Q: The target is a DUF960 domain-containing protein from Enterococcus, with the sequence MFDNSQKRYVTRGVNTQISHQIQLACWRLIDRENQLDNELDYLQIFEFEVLTPRHLAIIHRQEEPERINRIIIELIECTILDTEKLWVIDDGSTQTMLLPEEY

The starting binder is a 126-residue nanobody: QVQLQESGGGLVQAGGSLRLSCAASGNLSSLKVVGWYRQAPGKERELVASITSDGSTNYADSVKGRFTISRDNAKNTVYLQMNSLKPEDTAVYYCAAKSASREPRLYRNPNAWRYWGQGTQVTVSS

Where do they meet?

A: The binder's CDR3 loop covers target strand residues, including Leu43 and Trp87, along with nearby Tyr42, Tyr103 and the acidic loop residues Glu39, Glu63, Glu64 and Asp90. Numbering is sequential along each chain, with no antibody scheme. All structures and binding outcomes here are computed, not measured.

Q: Does E103L make the predicted association less stable?

A: Yes, much less. Binder Glu103 rests against target Trp87, and the leucine mutant has no reliable pose. A hydrophobic side chain would seem to suit a tryptophan neighbor, so the contacts leave this loss unexplained.

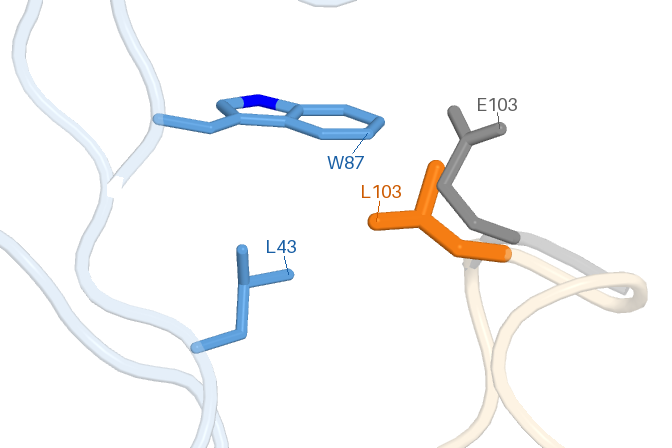
E103L near target Leu43 and Trp87, with the old side chain gray, the new one orange and target residues blue. Dashes in these pictures mark polar contacts in a single prediction; the text follows the consensus of the predictions, so the two can differ.

Q: Is N109M+R114K predicted to make a better or a worse binder?

A: A better one, and it becomes the current lead. Binder Asn109 only grazes the target, whereas methionine lies against target Tyr42, Ile89, Asp91 and Tyr103, a largely nonpolar patch that plausibly suits it. Lys114 keeps arginine's salt bridge to target Glu39 and adds a hydrogen bond to the Glu64 backbone. Either mutation could be responsible.

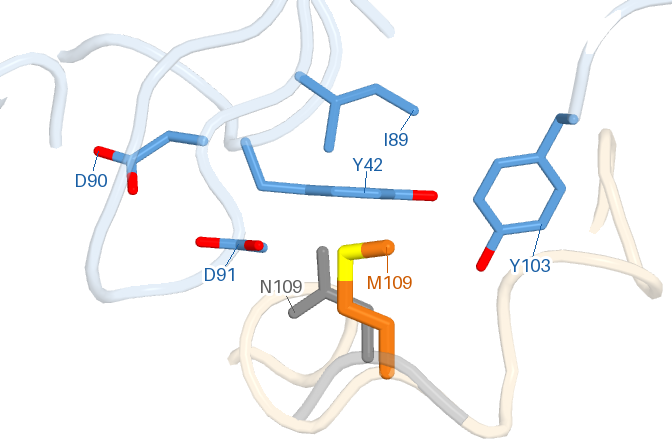
N109M beside target Tyr42, Ile89, Asp90, Asp91 and Tyr103.

Q: Judge S99H: does predicted binding drop?

A: No, it holds steady, and the current lead stays. Binder residue 99 keeps its backbone hydrogen bond to target Glu64. Histidine trades serine's side-chain hydrogen bond for packing against that glutamate, apparently an even exchange.

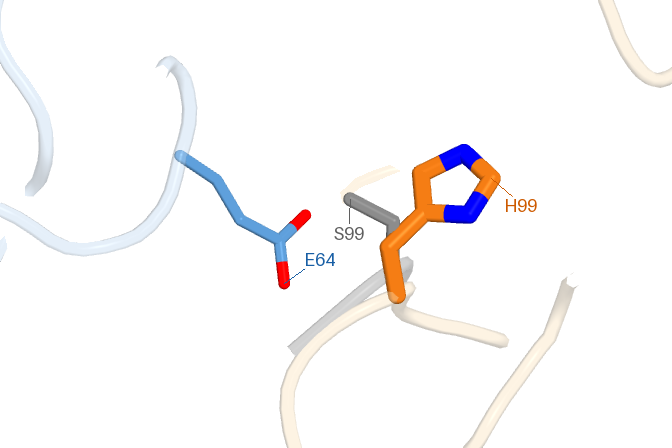
S99H beside target Glu64.

Q: Does A100V+A112L destabilize the modelled complex?

A: Yes, severely, leaving no dependable pose. In the current lead, Ala100 sits against target Glu63 and Glu64, and Ala112 against target Tyr42. Larger, branched side chains may crowd either spot.

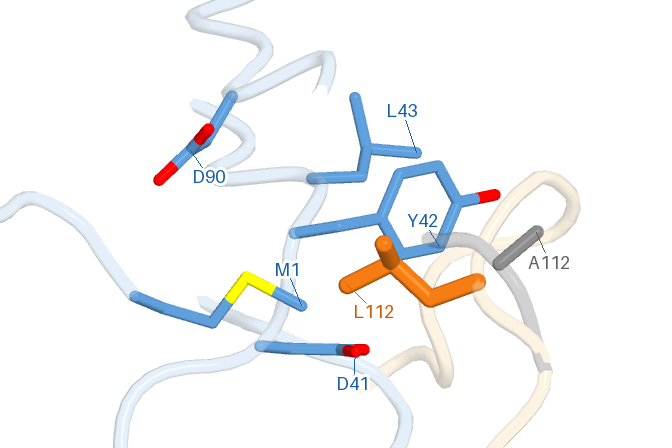
A112L, laid onto the earlier design's pose, near target Met1, Asp41, Tyr42, Leu43 and Asp90.

Q: Is R108Q expected to improve or worsen the binder?

A: Neither; it stays comparable and is not kept. Binder residue 108 makes no lasting target contact as arginine or glutamine, so its charge seems to matter little.

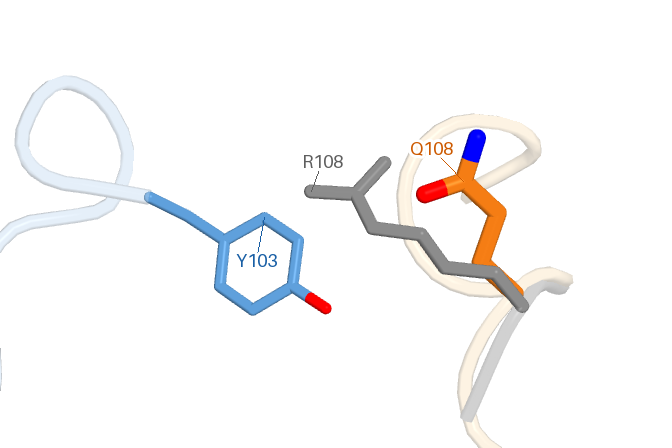
R108Q shown with target Tyr103.

Q: Does predicted binding drop with R105L+L106D?

A: Yes, sharply, and no convincing pose emerges. Binder Arg105 lies on target Trp87 and Tyr103 and hydrogen-bonds to the Pro100 backbone, a bond leucine's side chain cannot make. Binder Leu106 nestles among target Tyr42, Leu43, Trp87 and Tyr103, where burying an aspartate would probably be costly.

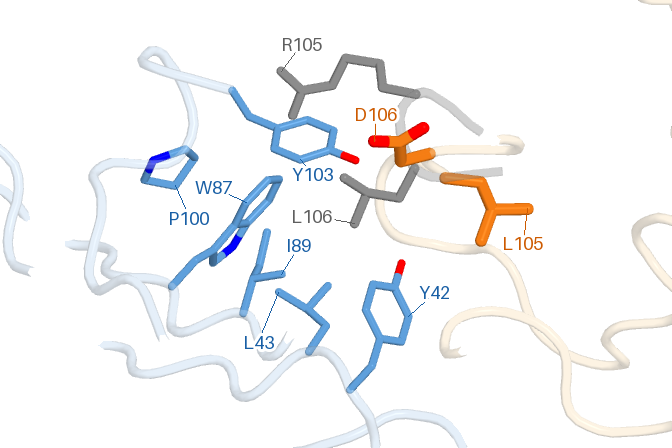
R105L and L106D among target Tyr42, Leu43, Trp87, Ile89, Pro100 and Tyr103.

Q: Does N111Y make the predicted association less stable?

A: Yes, far less. Binder Asn111 touches target Met1 and Tyr42 and hydrogen-bonds to the Asp90 backbone. Tyrosine keeps Tyr42 and reaches Asp91 and Gly92, but gives up Met1 and Asp90, while binder Lys114 loses its bridge to target Glu39. The rigid ring may unsettle this stretch of the loop.

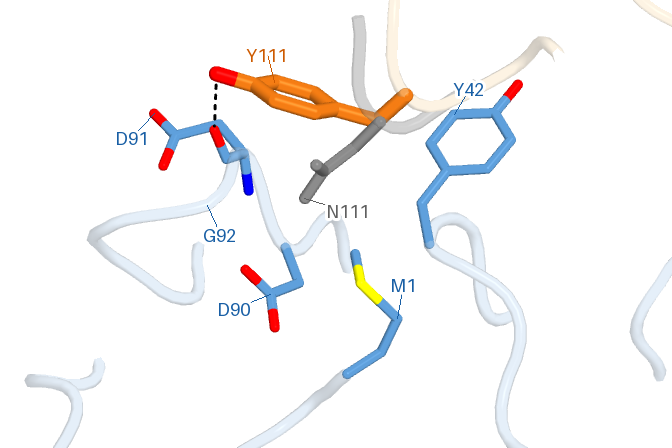
N111Y beside target Met1, Tyr42, Asp90, Asp91 and Gly92.

Q: Is R102T+A112V a better or a worse binder in the predictions?

A: A worse one. Binder Arg102 rests on target Glu63, close to the like charge of Arg61. Threonine removes that charge and hydrogen-bonds to target Tyr42 and Glu63, while Val112 still meets Tyr42. Binder Lys98 gains a salt bridge to target Glu64, but Lys114 loses its bridge to Glu39. Much of this looks favorable, so the cause is unclear.

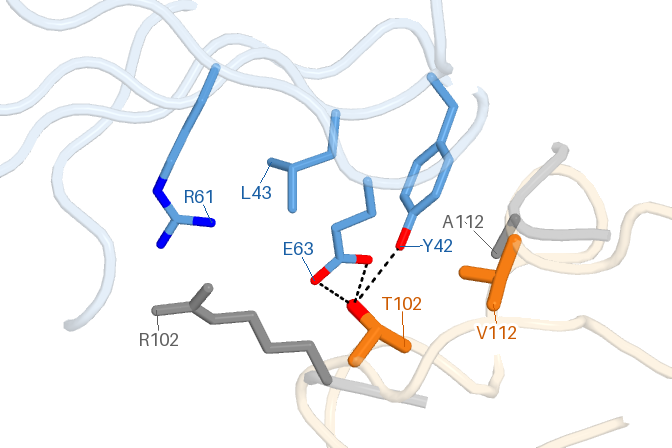
R102T and A112V near target Tyr42, Leu43, Arg61 and Glu63.

Q: Judge E103Y: does predicted binding drop?

A: No, it climbs, and this mutant becomes the current lead. Where glutamate touches only target Trp87, the binder's new tyrosine spans Leu43, Ile45, Glu63 and Trp87. Binder Lys98 also pairs with target Glu64, and binder Arg102 eases away from target Arg61 and Glu63. Given leucine's result, the gain probably reflects this ring's reach and shape more than hydrophobicity alone.

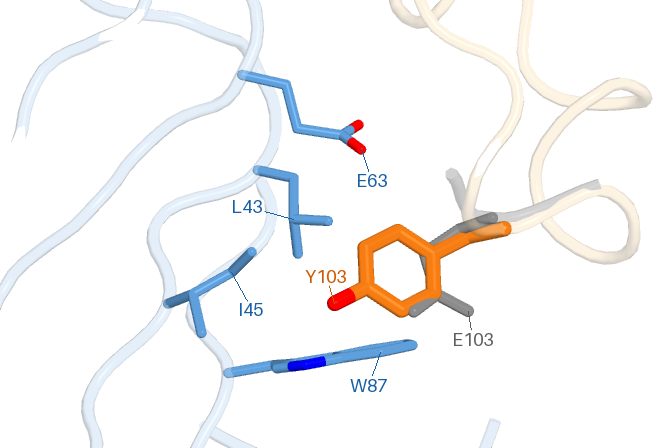
E103Y beside target Leu43, Ile45, Glu63 and Trp87.

Q: Does M109N+K114R make the modelled association less stable?

A: Yes, it does. Restoring binder Asn109 gives a hydrogen bond to the target's Asp90 backbone and keeps Asp91, but sacrifices packing on Tyr42, Ile89 and Tyr103. Arg114 retains the bridge to target Glu39 and lets go of Glu64. This supports the methionine and lysine as a pair without separating their roles.

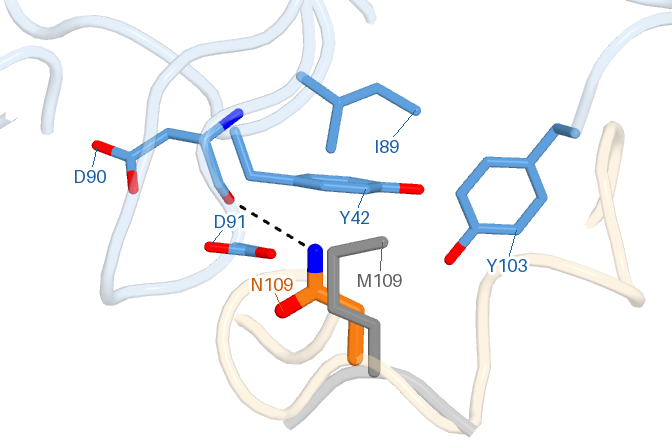
M109N beside target Tyr42, Ile89, Asp90, Asp91 and Tyr103.

Q: Is R102Y+L106T predicted to be better or worse?

A: Worse. Binder Arg102 hardly reaches target Glu63, whereas tyrosine packs against it and adds a backbone hydrogen bond. Thr106 keeps leucine's contacts with target Tyr42, Trp87 and Tyr103 and hydrogen-bonds to Tyr42. These additions do not account for a decline, though a small polar residue may fill that aromatic pocket less well.

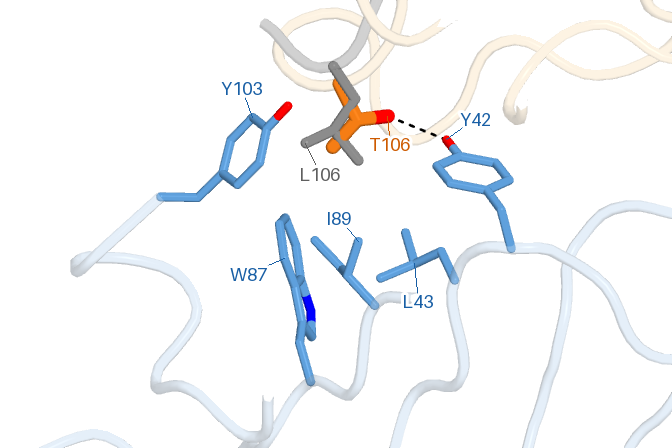
L106T among target Tyr42, Leu43, Trp87, Ile89 and Tyr103.

Q: Does expected binding drop with Y103F+K114G?

A: Yes, steeply, and the mutant has no trustworthy pose. Phenylalanine removes the hydroxyl from binder Tyr103, which borders target Glu63. Glycine removes the lysine side chain that reaches target Glu39 and Glu64, and may loosen the loop. With both changed, the hydroxyl's importance remains open.

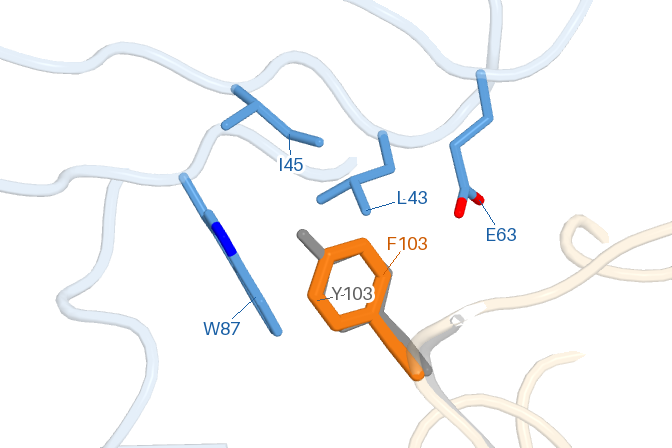
Y103F near target Leu43, Ile45, Glu63 and Trp87.

Q: Does Y103P+K114R destabilize the predicted complex?

A: Yes, greatly. Binder Pro103 holds none of the tyrosine's contacts, and Ala100 detaches from target Glu63 and Glu64, while Arg105 picks up Leu43 and Glu63. Arg114 bridges to both Glu39 and Asp41 on the target, so the missing ring and an altered loop shape are the likelier causes.

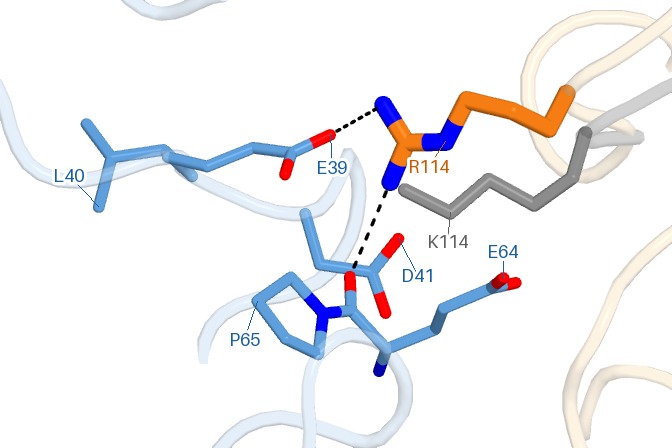
K114R near target Glu39, Leu40, Asp41, Glu64 and Pro65.

Q: Does N111R give a better or a worse binder, as modelled?

A: Neither; it is comparable, and the current lead stays. Arginine keeps target Met1 and Tyr42, reaches Asp91 and Gly92, and replaces the hydrogen bond to the Asp90 backbone with a salt bridge to that residue. Size is evidently tolerated here, and keeping Met1 and Asp90 may be what distinguishes arginine from tyrosine.

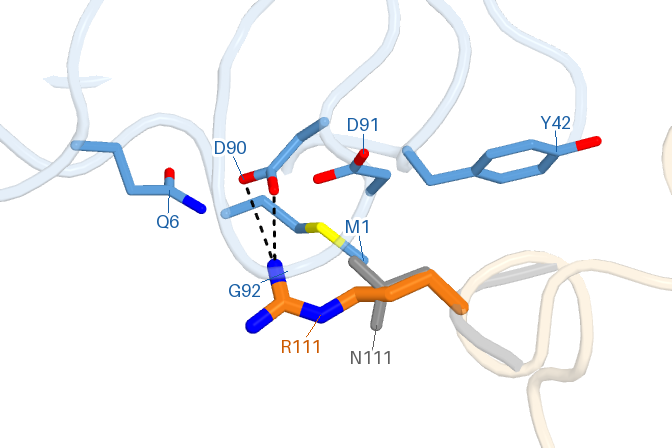
N111R near target Met1, Gln6, Tyr42, Asp90, Asp91 and Gly92.

Q: Judge A100I: does predicted binding drop?

A: Yes, it drops. Isoleucine still touches target Glu63 but loses both alanine's packing against Glu64 and its backbone hydrogen bond to it. A bulky, branched side chain probably keeps the binder from lying close to this acidic loop.

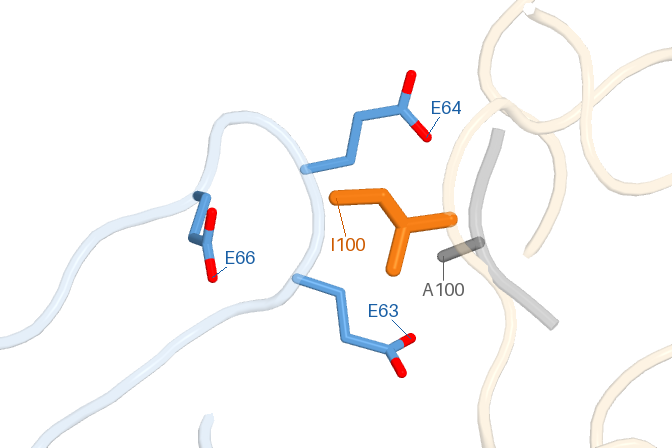
A100I near target Glu63, Glu64 and Glu66.

Q: Does L106F+A112Y make the predicted association less stable?

A: Yes, much less. Binder Phe106 adds target Leu43 and Ile89 to leucine's contacts, and Tyr112 stays on target Tyr42. Although binder Lys98 gains salt bridges, Ala100 leaves target Glu64, binder Tyr103 leaves target Glu63, and Arg105 loses its bond to target Pro100. The extra bulk seems to push the loop out of its fit.

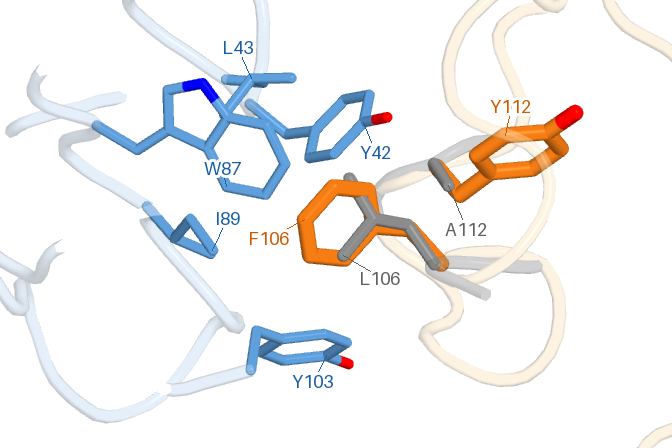
L106F and A112Y near target Tyr42, Leu43, Trp87, Ile89 and Tyr103.

Q: Is Y103A+L106S expected to be a better or a worse binder?

A: Far worse, with no credible pose. Binder Tyr103 and Leu106 both lean on target Trp87 and between them cover much of the surrounding hydrophobic surface. Alanine and serine are presumably too small to replace that packing.

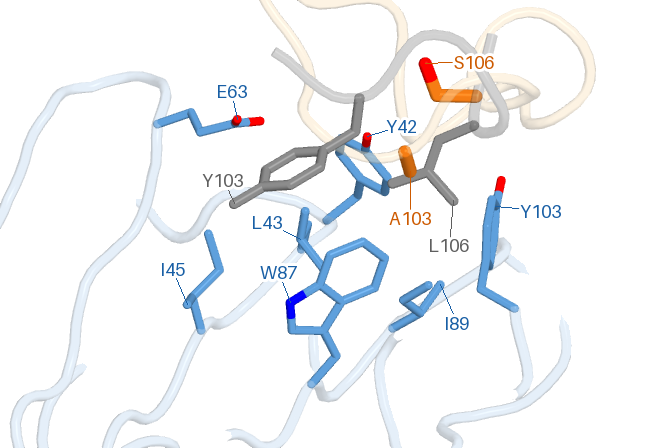
Y103A and L106S near target Tyr42, Leu43, Ile45, Glu63, Trp87, Ile89 and Tyr103.

Q: Does predicted binding drop with S99T+R108P?

A: No, it climbs, and this becomes the current lead. Binder Thr99 keeps both of serine's hydrogen bonds to target Glu64, Pro108 stays clear of the target as arginine does, and Ala100 loses its backbone bond to Glu64. The contacts offer no explanation, though either mutation might stiffen the loop in a useful shape.

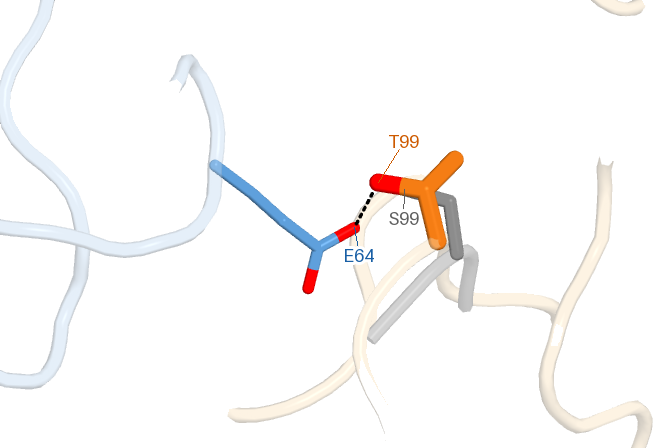
S99T beside target Glu64.

Q: Which design is best overall?

A: That last mutant, which carries S99T+E103Y+R108P+N109M+R114K. It has a confidently modelled interface and is predicted to bind far better than the start. Its sequence is QVQLQESGGGLVQAGGSLRLSCAASGNLSSLKVVGWYRQAPGKERELVASITSDGSTNYADSVKGRFTISRDNAKNTVYLQMNSLKPEDTAVYYCAAKTASRYPRLYPMPNAWKYWGQGTQVTVSS

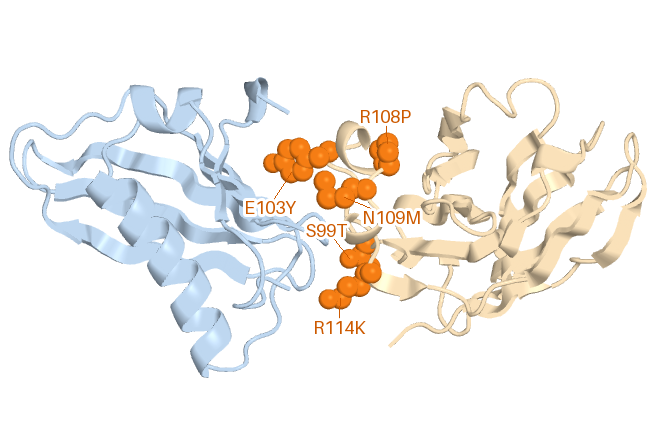
The whole final complex, with the target pale blue, the binder pale orange and side chains that differ from the start as orange spheres.

Q: What does this target want from a binder?

A: The predictions favor a CDR3 that fits closely over the hydrophobic surface around target Tyr42 and Trp87. Binder Tyr103 spans target Leu43, Ile45 and Trp87, a mid-sized Leu106 fills the neighboring aromatic pocket, and Met109 extends the cover to Ile89.

At the edges they favor polar partners. Binder Lys98, Thr99 and Lys114 gather around target Glu64, although Lys114's bridge to Glu39 is absent from the final model. Binder Arg105 reaches the target's Pro100 backbone, and asparagine or arginine at 111 engages target Asp90. Position 108 needs no target contact and accepts proline.

They disfavor leucine at binder position 103, tyrosine at 111 and bulk at 100. Keeping Leu106 and a small Ala112 also looks safest, though both are only changed alongside other mutations. Added contacts are a poor guide when they come at the expense of the loop's existing fit.